# Reading a nanobody interface, one side chain at a time

The target is a copper amine oxidase-like N-terminal domain-containing protein from Aquificales, possibly a single domain of it: MPIKEFGKILNWKLLLLSLFSATALQFYVAVKQKVPFQIEVPIEGIPKGYTVFPEKAIIFGKLSEKLYRQEVLNCFKATVKWEKGKRYLHVEVKVSIPSPFVEIEGVHPQAVQVRPTPF

The starting nanobody: QVQLVESGGGPVEAGGSLRLSCAASGRTSSISSMAWFRQAPGKEREFLSVLLLEVNYTSIADSVKGRFTMSRDPAKITVYLQMNGLKPEDTAVYYCAANTNPSSPFGNGGPPDADWGQGTQVTVSS

Folding the sequences together gives this model.
């Protein structure tokens, strides 16, 4: 192996090791340092002509402190899977944050009452 | 607009126990969560515990889990911090905070718009 290629390979490996070590530390901290959160969101998935009671849900759990920003709160949704003729529907939580960084402890309410829209 | 009064602090010997109380008054119907923090001299404020009132969910910081527990009085807006197995390192001013924002995290700095109590001193002697 030429001496020039050896020095080039060594400098590149040192750079990659440094980037990997820094990234690994940031990932570990982001996964391990979580804070409690709650977020109130509207319940989605309701067709026209109907409403649900209550109309909002509270999603709660723990979230990486490193990732907490106002825009991250928009990554949480509460939905129902519409089923015709059902009086009550279960509330589902949809999260677009990767699972190591968030722990969902629950949603309140877990089910909502379906009602026709009045007048 | 929410007033918070902490009580129950004081001197205690290592290994001892204390129960702190935080009574809320004023516009208490708007409170969504209540939390405990502490600040030792020369250190940053440290999150200890939070109670999310509507869902009755409690979270305790890992640094004090197993020794501290948080509870509430069901009849009024009062929260407690039961502190067991106290160590000299637990010496700090303990603060209660109330937050009206229904979408909020609780980190070590606390919510920026929370109402804070005046604090109660806990001193643990060796």
């Amino acid at each position: 192996m030429p001496i020039k290629e050896f020095g080039k390979i060594l400098n590149w490996k040192l750079l990659l090791l440094s980037l990997f070590s820094a990234t690994a530390l940031q990932f570990y901290v982001a996964v391990k340092q979580k804070v409690p959160f709650q977020i109130e969101v509207p319940i989605e998935g309701i067709p026209k002509g109907y409403t649900v009671f209550p109309e909002k849900a509270i999603i709660f759990g723990k979230l990486s402190e490193k990732l907490y920003r106002q825009e991250v709160l928009n990554c949480f949704k509460a939905t129902v899977k519409w089923e015709k003729g059902k009086r009550y529907l279960h509330v589902e939580v949809k999260v677009s944050i990767p699972s190591p960084f968030v722990e969902i402890e629950g949603v309140h309410p877990q089910a909502v009452q379906v009602r026709p829209t009045p007048f | 607009q929410v007033q918070l009064v902490e009580s129950g602090g004081g001197p205690v010997e290592a290994g001892g126990s204390l129960r702190l109380s935080c009574a809320a008054s004023g516009r208490t119907s708007s409170i969504s969560s209540m939390a405990w923090f502490r600040q030792a001299p020369g250190k940053e404020r440290e999150f200890l515990s939070v109670l999310l009132l509507e869902v009755n969910y409690t979270s305790i910081a890992d640094s004090v889990k197993g020794r501290f527990t948080m509870s509430r009085d069901p009849a009024k807006i009062t929260v407690y911090l039961q502190m067991n197995g106290l160590k000299p390192e637990d010496t700090a001013v303990y603060y209660c905070a109330a937050n009206t924002n229904p979408s909020s995290p609780f980190g070590n700095g606390g919510p920026p718009d929370a109402d804070w109590g005046q604090g109660t001193q806990v001193t643990v002697s060796s």

The site includes the target's Val35–Glu40 strand, nearby strand residues Ile58, Phe60, Glu105 and His108, and helical Tyr68. Every structure and binding outcome here is computed, not measured. Numbering is sequential along each chain, without an antibody scheme. Each edit changes the binder and is compared with the working design, the best so far.

## The binder's loops along the target's strands

Problem: CDR3's Pro102 rests against target Glu40, its backbone hydrogen-bonding to Gln38. What does p.Pro102Arg do?

Solution: The design ranks higher and becomes the working design. Arg102 forms a salt bridge and a backbone-to-backbone hydrogen bond with target Glu40, and reaches Ile58. Pairing opposite charges probably helps.

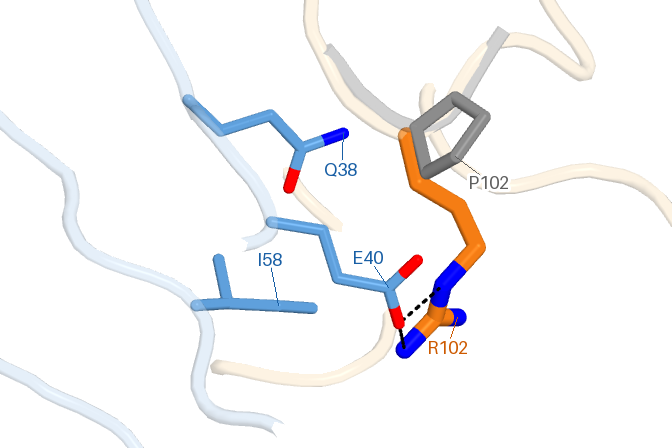
p.Pro102Arg beside target Gln38, Glu40 and Ile58, with the old side chain gray, the new one orange and target residues blue. Dashes in these pictures mark polar contacts in a single prediction; some don't hold up in repeat predictions, and the text doesn't count them.

Problem: In CDR1, Ser32 hydrogen-bonds to target Gln38. How does p.Ser32Leu fare?

Solution: The calculation strongly disfavors it. Leucine only grazes target Gln38, and losing serine's hydrogen-bonding hydroxyl is the likely cost.

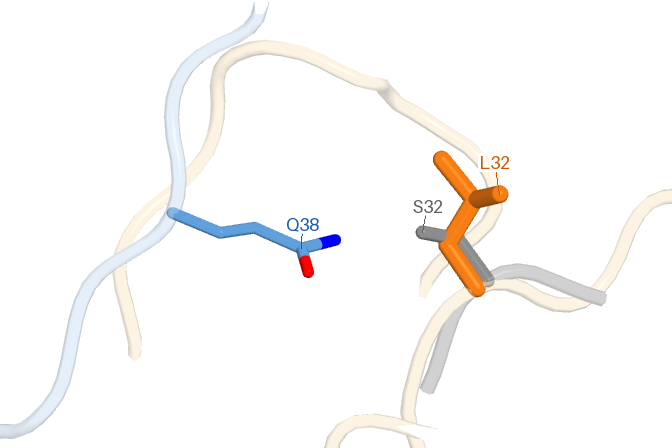
p.Ser32Leu beside target Gln38.

Problem: CDR2's Leu52 lies against target Gln38 and Phe60. What follows from p.Leu52Met?

Solution: The ranking hardly moves, so leucine stays. Methionine keeps target Gln38 and trades Phe60 for Pro36 and Phe37, apparently an even exchange.

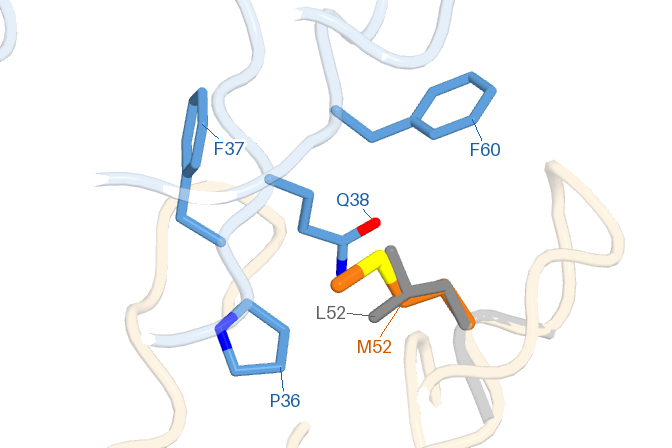
p.Leu52Met with target Pro36, Phe37, Gln38 and Phe60.

Problem: Ser103, in CDR3, hydrogen-bonds to the backbone of target Glu40. What happens with p.Ser103Gly?

Solution: The edit is predicted to destabilize the complex greatly. Glycine's backbone bonds to target Tyr68 instead. Binder Ser32 and Arg102 lose hydrogen bonds and Ser59 leaves target Pro36, suggesting that this serine steadies the wider interface.

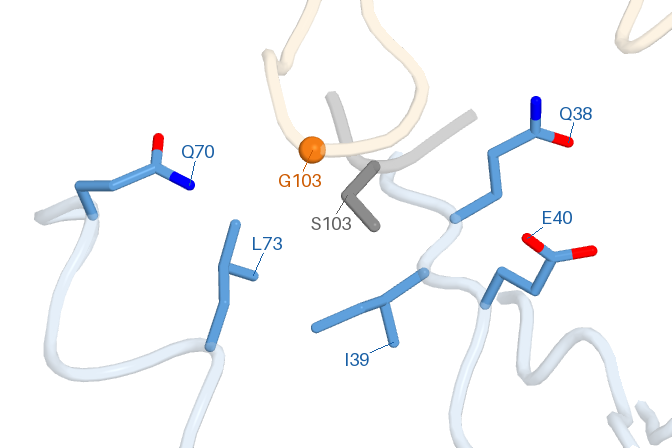
p.Ser103Gly with target Gln38, Ile39, Glu40, Gln70 and Leu73.

Problem: CDR2's Val55 nestles against target Ile58, Phe60 and His108. Where does p.Val55Trp rank?

Solution: Far lower. Tryptophan loses target Phe60, and new hydrogen bonds from binder Tyr57 and Asn101 fail to compensate. The ring is probably too bulky here.

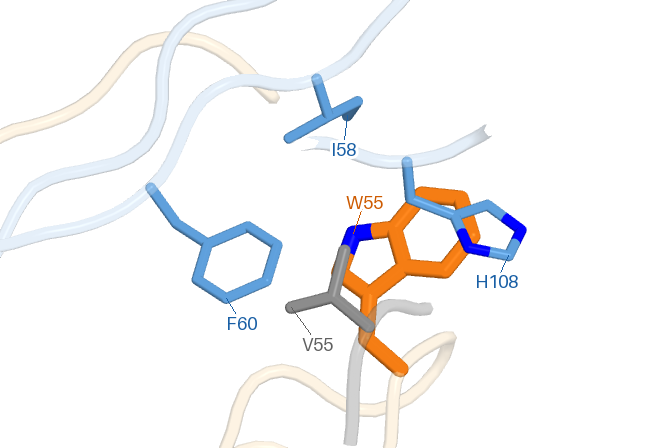
p.Val55Trp with target Ile58, Phe60 and His108.

## Around target Val35, Gln38 and Tyr68

Problem: CDR3's Pro105 leans on target Tyr68. What is the effect of p.Pro105Lys?

Solution: The calculation favors it, and it joins the working design. Lysine lies along target Val35, Phe37 and Tyr68 and hydrogen-bonds to the backbone of Glu65. Its long, flexible chain seems to cover surface that proline cannot reach.

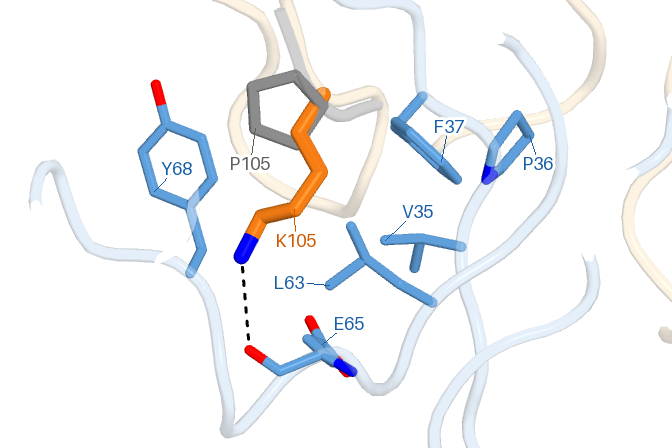
p.Pro105Lys with target Val35, Pro36, Phe37, Leu63, Glu65 and Tyr68.

Problem: CDR1's Ser33 just brushes target Gln38. What comes of p.Ser33Asp?

Solution: This design ranks lower, although aspartate gains a hydrogen bond to target Gln38. Stripping water from a charged group may cost more than the bond returns.

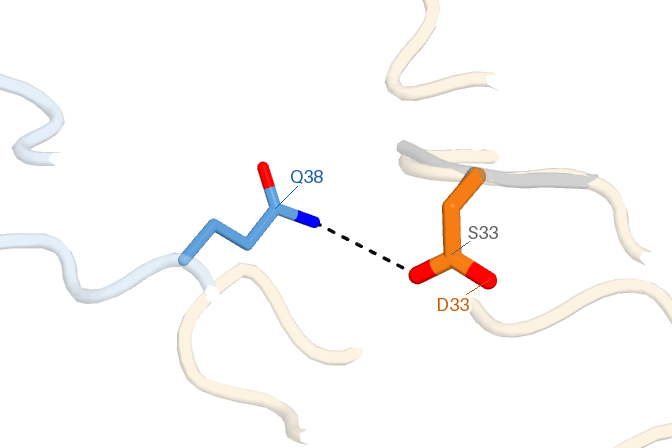
p.Ser33Asp beside target Gln38.

Problem: Gly107, in CDR3, makes only glancing contact with target Val35. How does p.Gly107Val compare?

Solution: It ranks about level, and glycine stays. Valine settles against target Val35 as binder Lys105 loses that contact, so the changes may cancel.

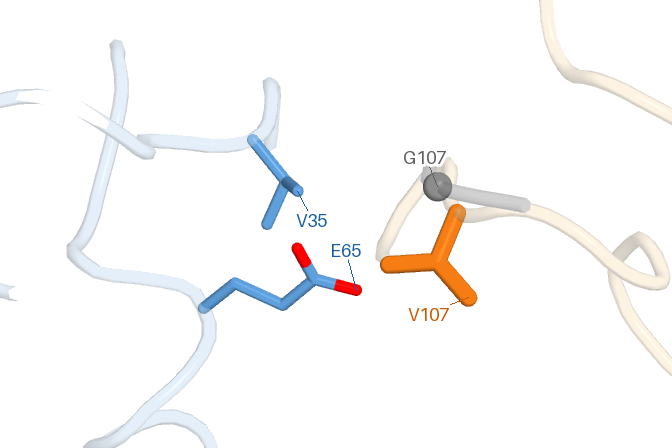
p.Gly107Val with target Val35 and Glu65.

Problem: CDR3's Phe106 sits against target Pro36, and their backbones hydrogen-bond. What does the calculation make of p.Phe106Val?

Solution: The edit is disfavored. Valine keeps both interactions, while binder Lys105 gains a backbone hydrogen bond to target Tyr68 and Arg102 leaves target Ile58. These contacts offer no clear explanation; perhaps the ring supports the loop's shape.

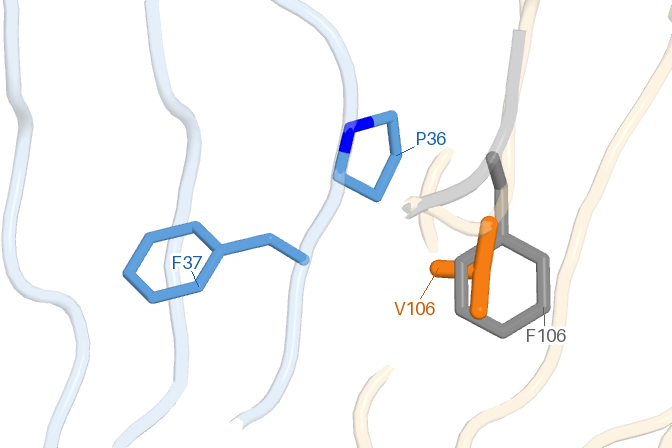
p.Phe106Val with target Pro36 and Phe37.

## CDR2 and CDR3 beside the Val35–Glu40 strand

Problem: Leu52 still contacts target Gln38 and Phe60. How does p.Leu52Arg fare?

Solution: It is predicted to destabilize the complex. Arginine keeps both contacts and hydrogen-bonds to the backbone of target Phe37. Elsewhere, binder Glu54 leaves target His108, Arg102's backbone bond shifts from target Glu40 to Gln38, and Lys105 gains one to target Tyr68. A charge probably sits poorly on this largely nonpolar patch.

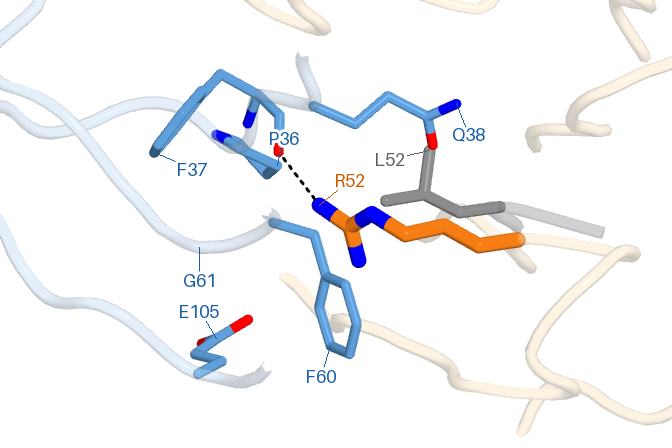
p.Leu52Arg with target Pro36, Phe37, Gln38, Phe60, Gly61 and Glu105.

Problem: CDR3's Ser104 pairs backbone to backbone with target Gln38. What happens with p.Ser104Gln?

Solution: The ranking is essentially unchanged, so serine remains. Glutamine makes the same bond, which needs no side-chain atoms.

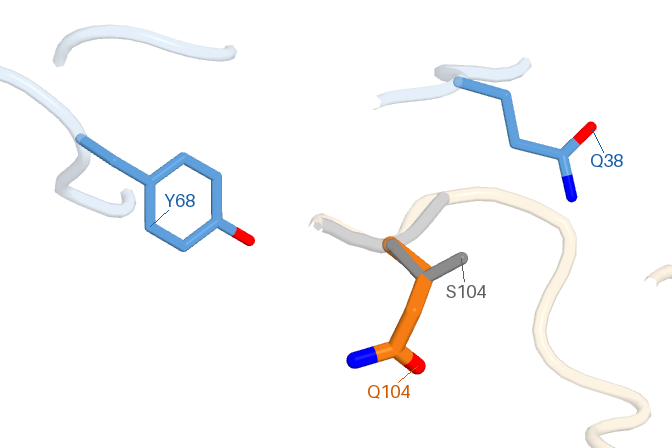
p.Ser104Gln with target Gln38 and Tyr68.

Problem: With Ser104 bonded as before, what about the shorter amide in p.Ser104Asn?

Solution: The calculation has no real preference, and serine is kept. The bond to target Gln38 survives again, suggesting that the backbone does the work here.

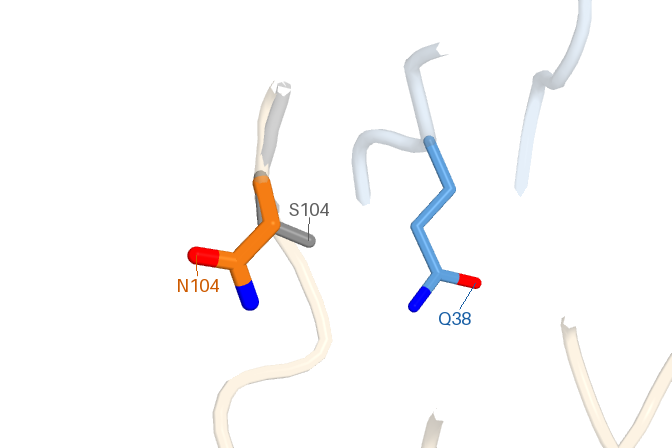
p.Ser104Asn beside target Gln38.

Problem: Lys105 touches target Val35, Phe37 and Tyr68 and hydrogen-bonds to the backbone of Glu65. What does p.Lys105Gln do?

Solution: The designs rank about equally, and lysine stays. Glutamine retains only target Val35 and Tyr68. The earlier gain over proline therefore probably reflects reach or backbone freedom more than charge.

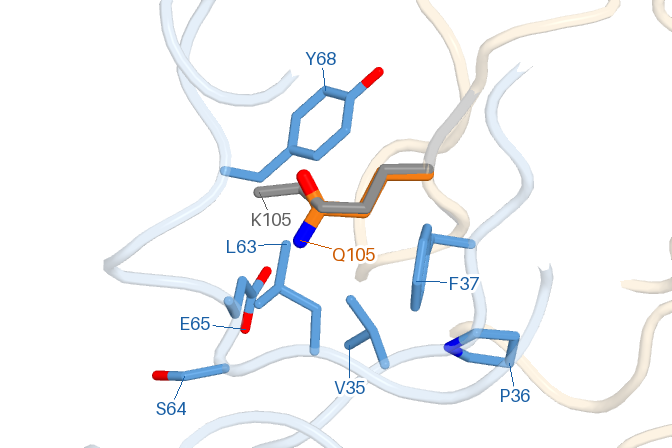
p.Lys105Gln with target Val35, Pro36, Phe37, Leu63, Ser64, Glu65 and Tyr68.

Problem: Return to Leu52, against target Gln38 and Phe60. What follows from p.Leu52Phe?

Solution: The edit is predicted to stabilize the complex and enters the working design. Phenylalanine covers target Pro36, Phe37 and Gln38, although binder Arg102 leaves target Ile58 and Phe106 stops packing against target Pro36. Methionine reached the same residues without benefit, so the flat, rigid ring may fit them better.

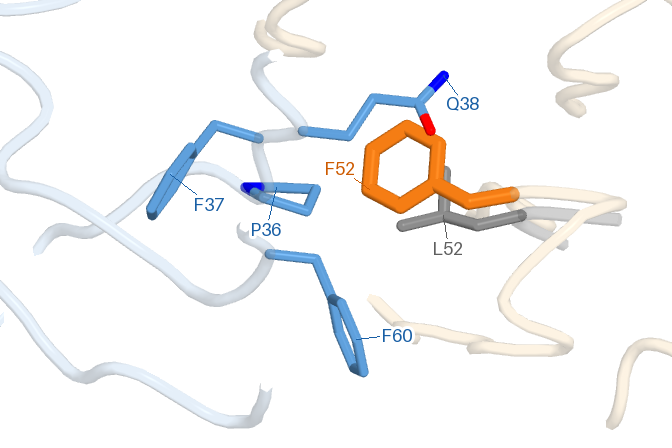
p.Leu52Phe with target Pro36, Phe37, Gln38 and Phe60.

Problem: The backbone of Gly107 now hydrogen-bonds to target Tyr68. Where does p.Gly107Arg rank?

Solution: About level, so glycine remains. Arginine touches target Val35, Glu65 and Tyr68 and forms a salt bridge with Glu65. Losing the backbone bond and approaching positively charged target Arg69 may offset those gains.

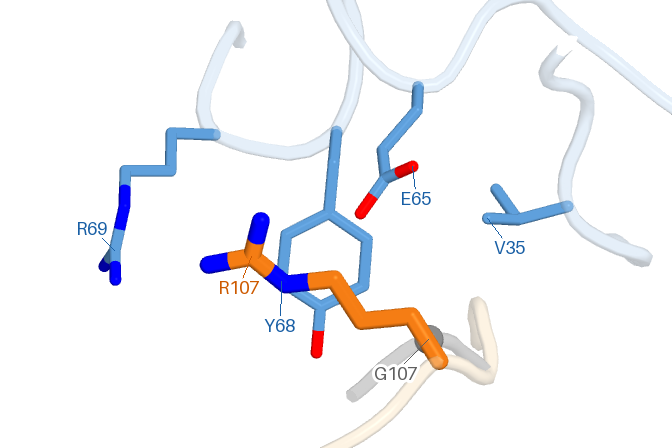
p.Gly107Arg with target Val35, Glu65, Tyr68 and Arg69.

## The whole interface

The best design carries p.Leu52Phe, p.Pro102Arg and p.Pro105Lys. It ranks far higher than the start, and its interface is predicted with confidence.

Its sequence: QVQLVESGGGPVEAGGSLRLSCAASGRTSSISSMAWFRQAPGKEREFLSVLFLEVNYTSIADSVKGRFTMSRDPAKITVYLQMNGLKPEDTAVYYCAANTNRSSKFGNGGPPDADWGQGTQVTVSS

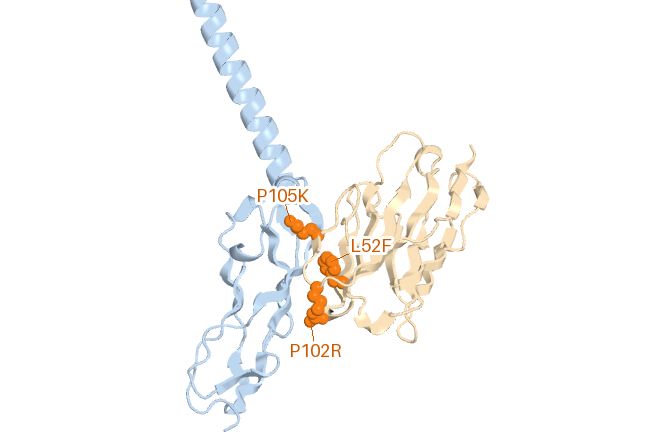
The final complex, with the target pale blue, the binder pale orange and side chains that differ from the start as orange spheres.

What does this target want? The predictions favor a CDR3 running along its Pro36–Glu40 stretch, held by backbone bonds from binder positions 104 and 106. They favor arginine at 102 opposite target Glu40, a long, flexible side chain at 105 near target Tyr68, and serines at 32 and 103 for hydrogen bonding. Nonpolar packing is best served, among the residues tried, by phenylalanine at 52 and 106 and compact valine at 55. Positions 104 and 107 tolerate the substitutions tested.

The predictions argue against removing the hydroxyl at binder positions 32 or 103, placing aspartate at 33 or arginine at 52, crowding 55 with tryptophan, and shrinking 106 to valine. An added hydrogen bond or salt bridge does not by itself ensure a higher rank.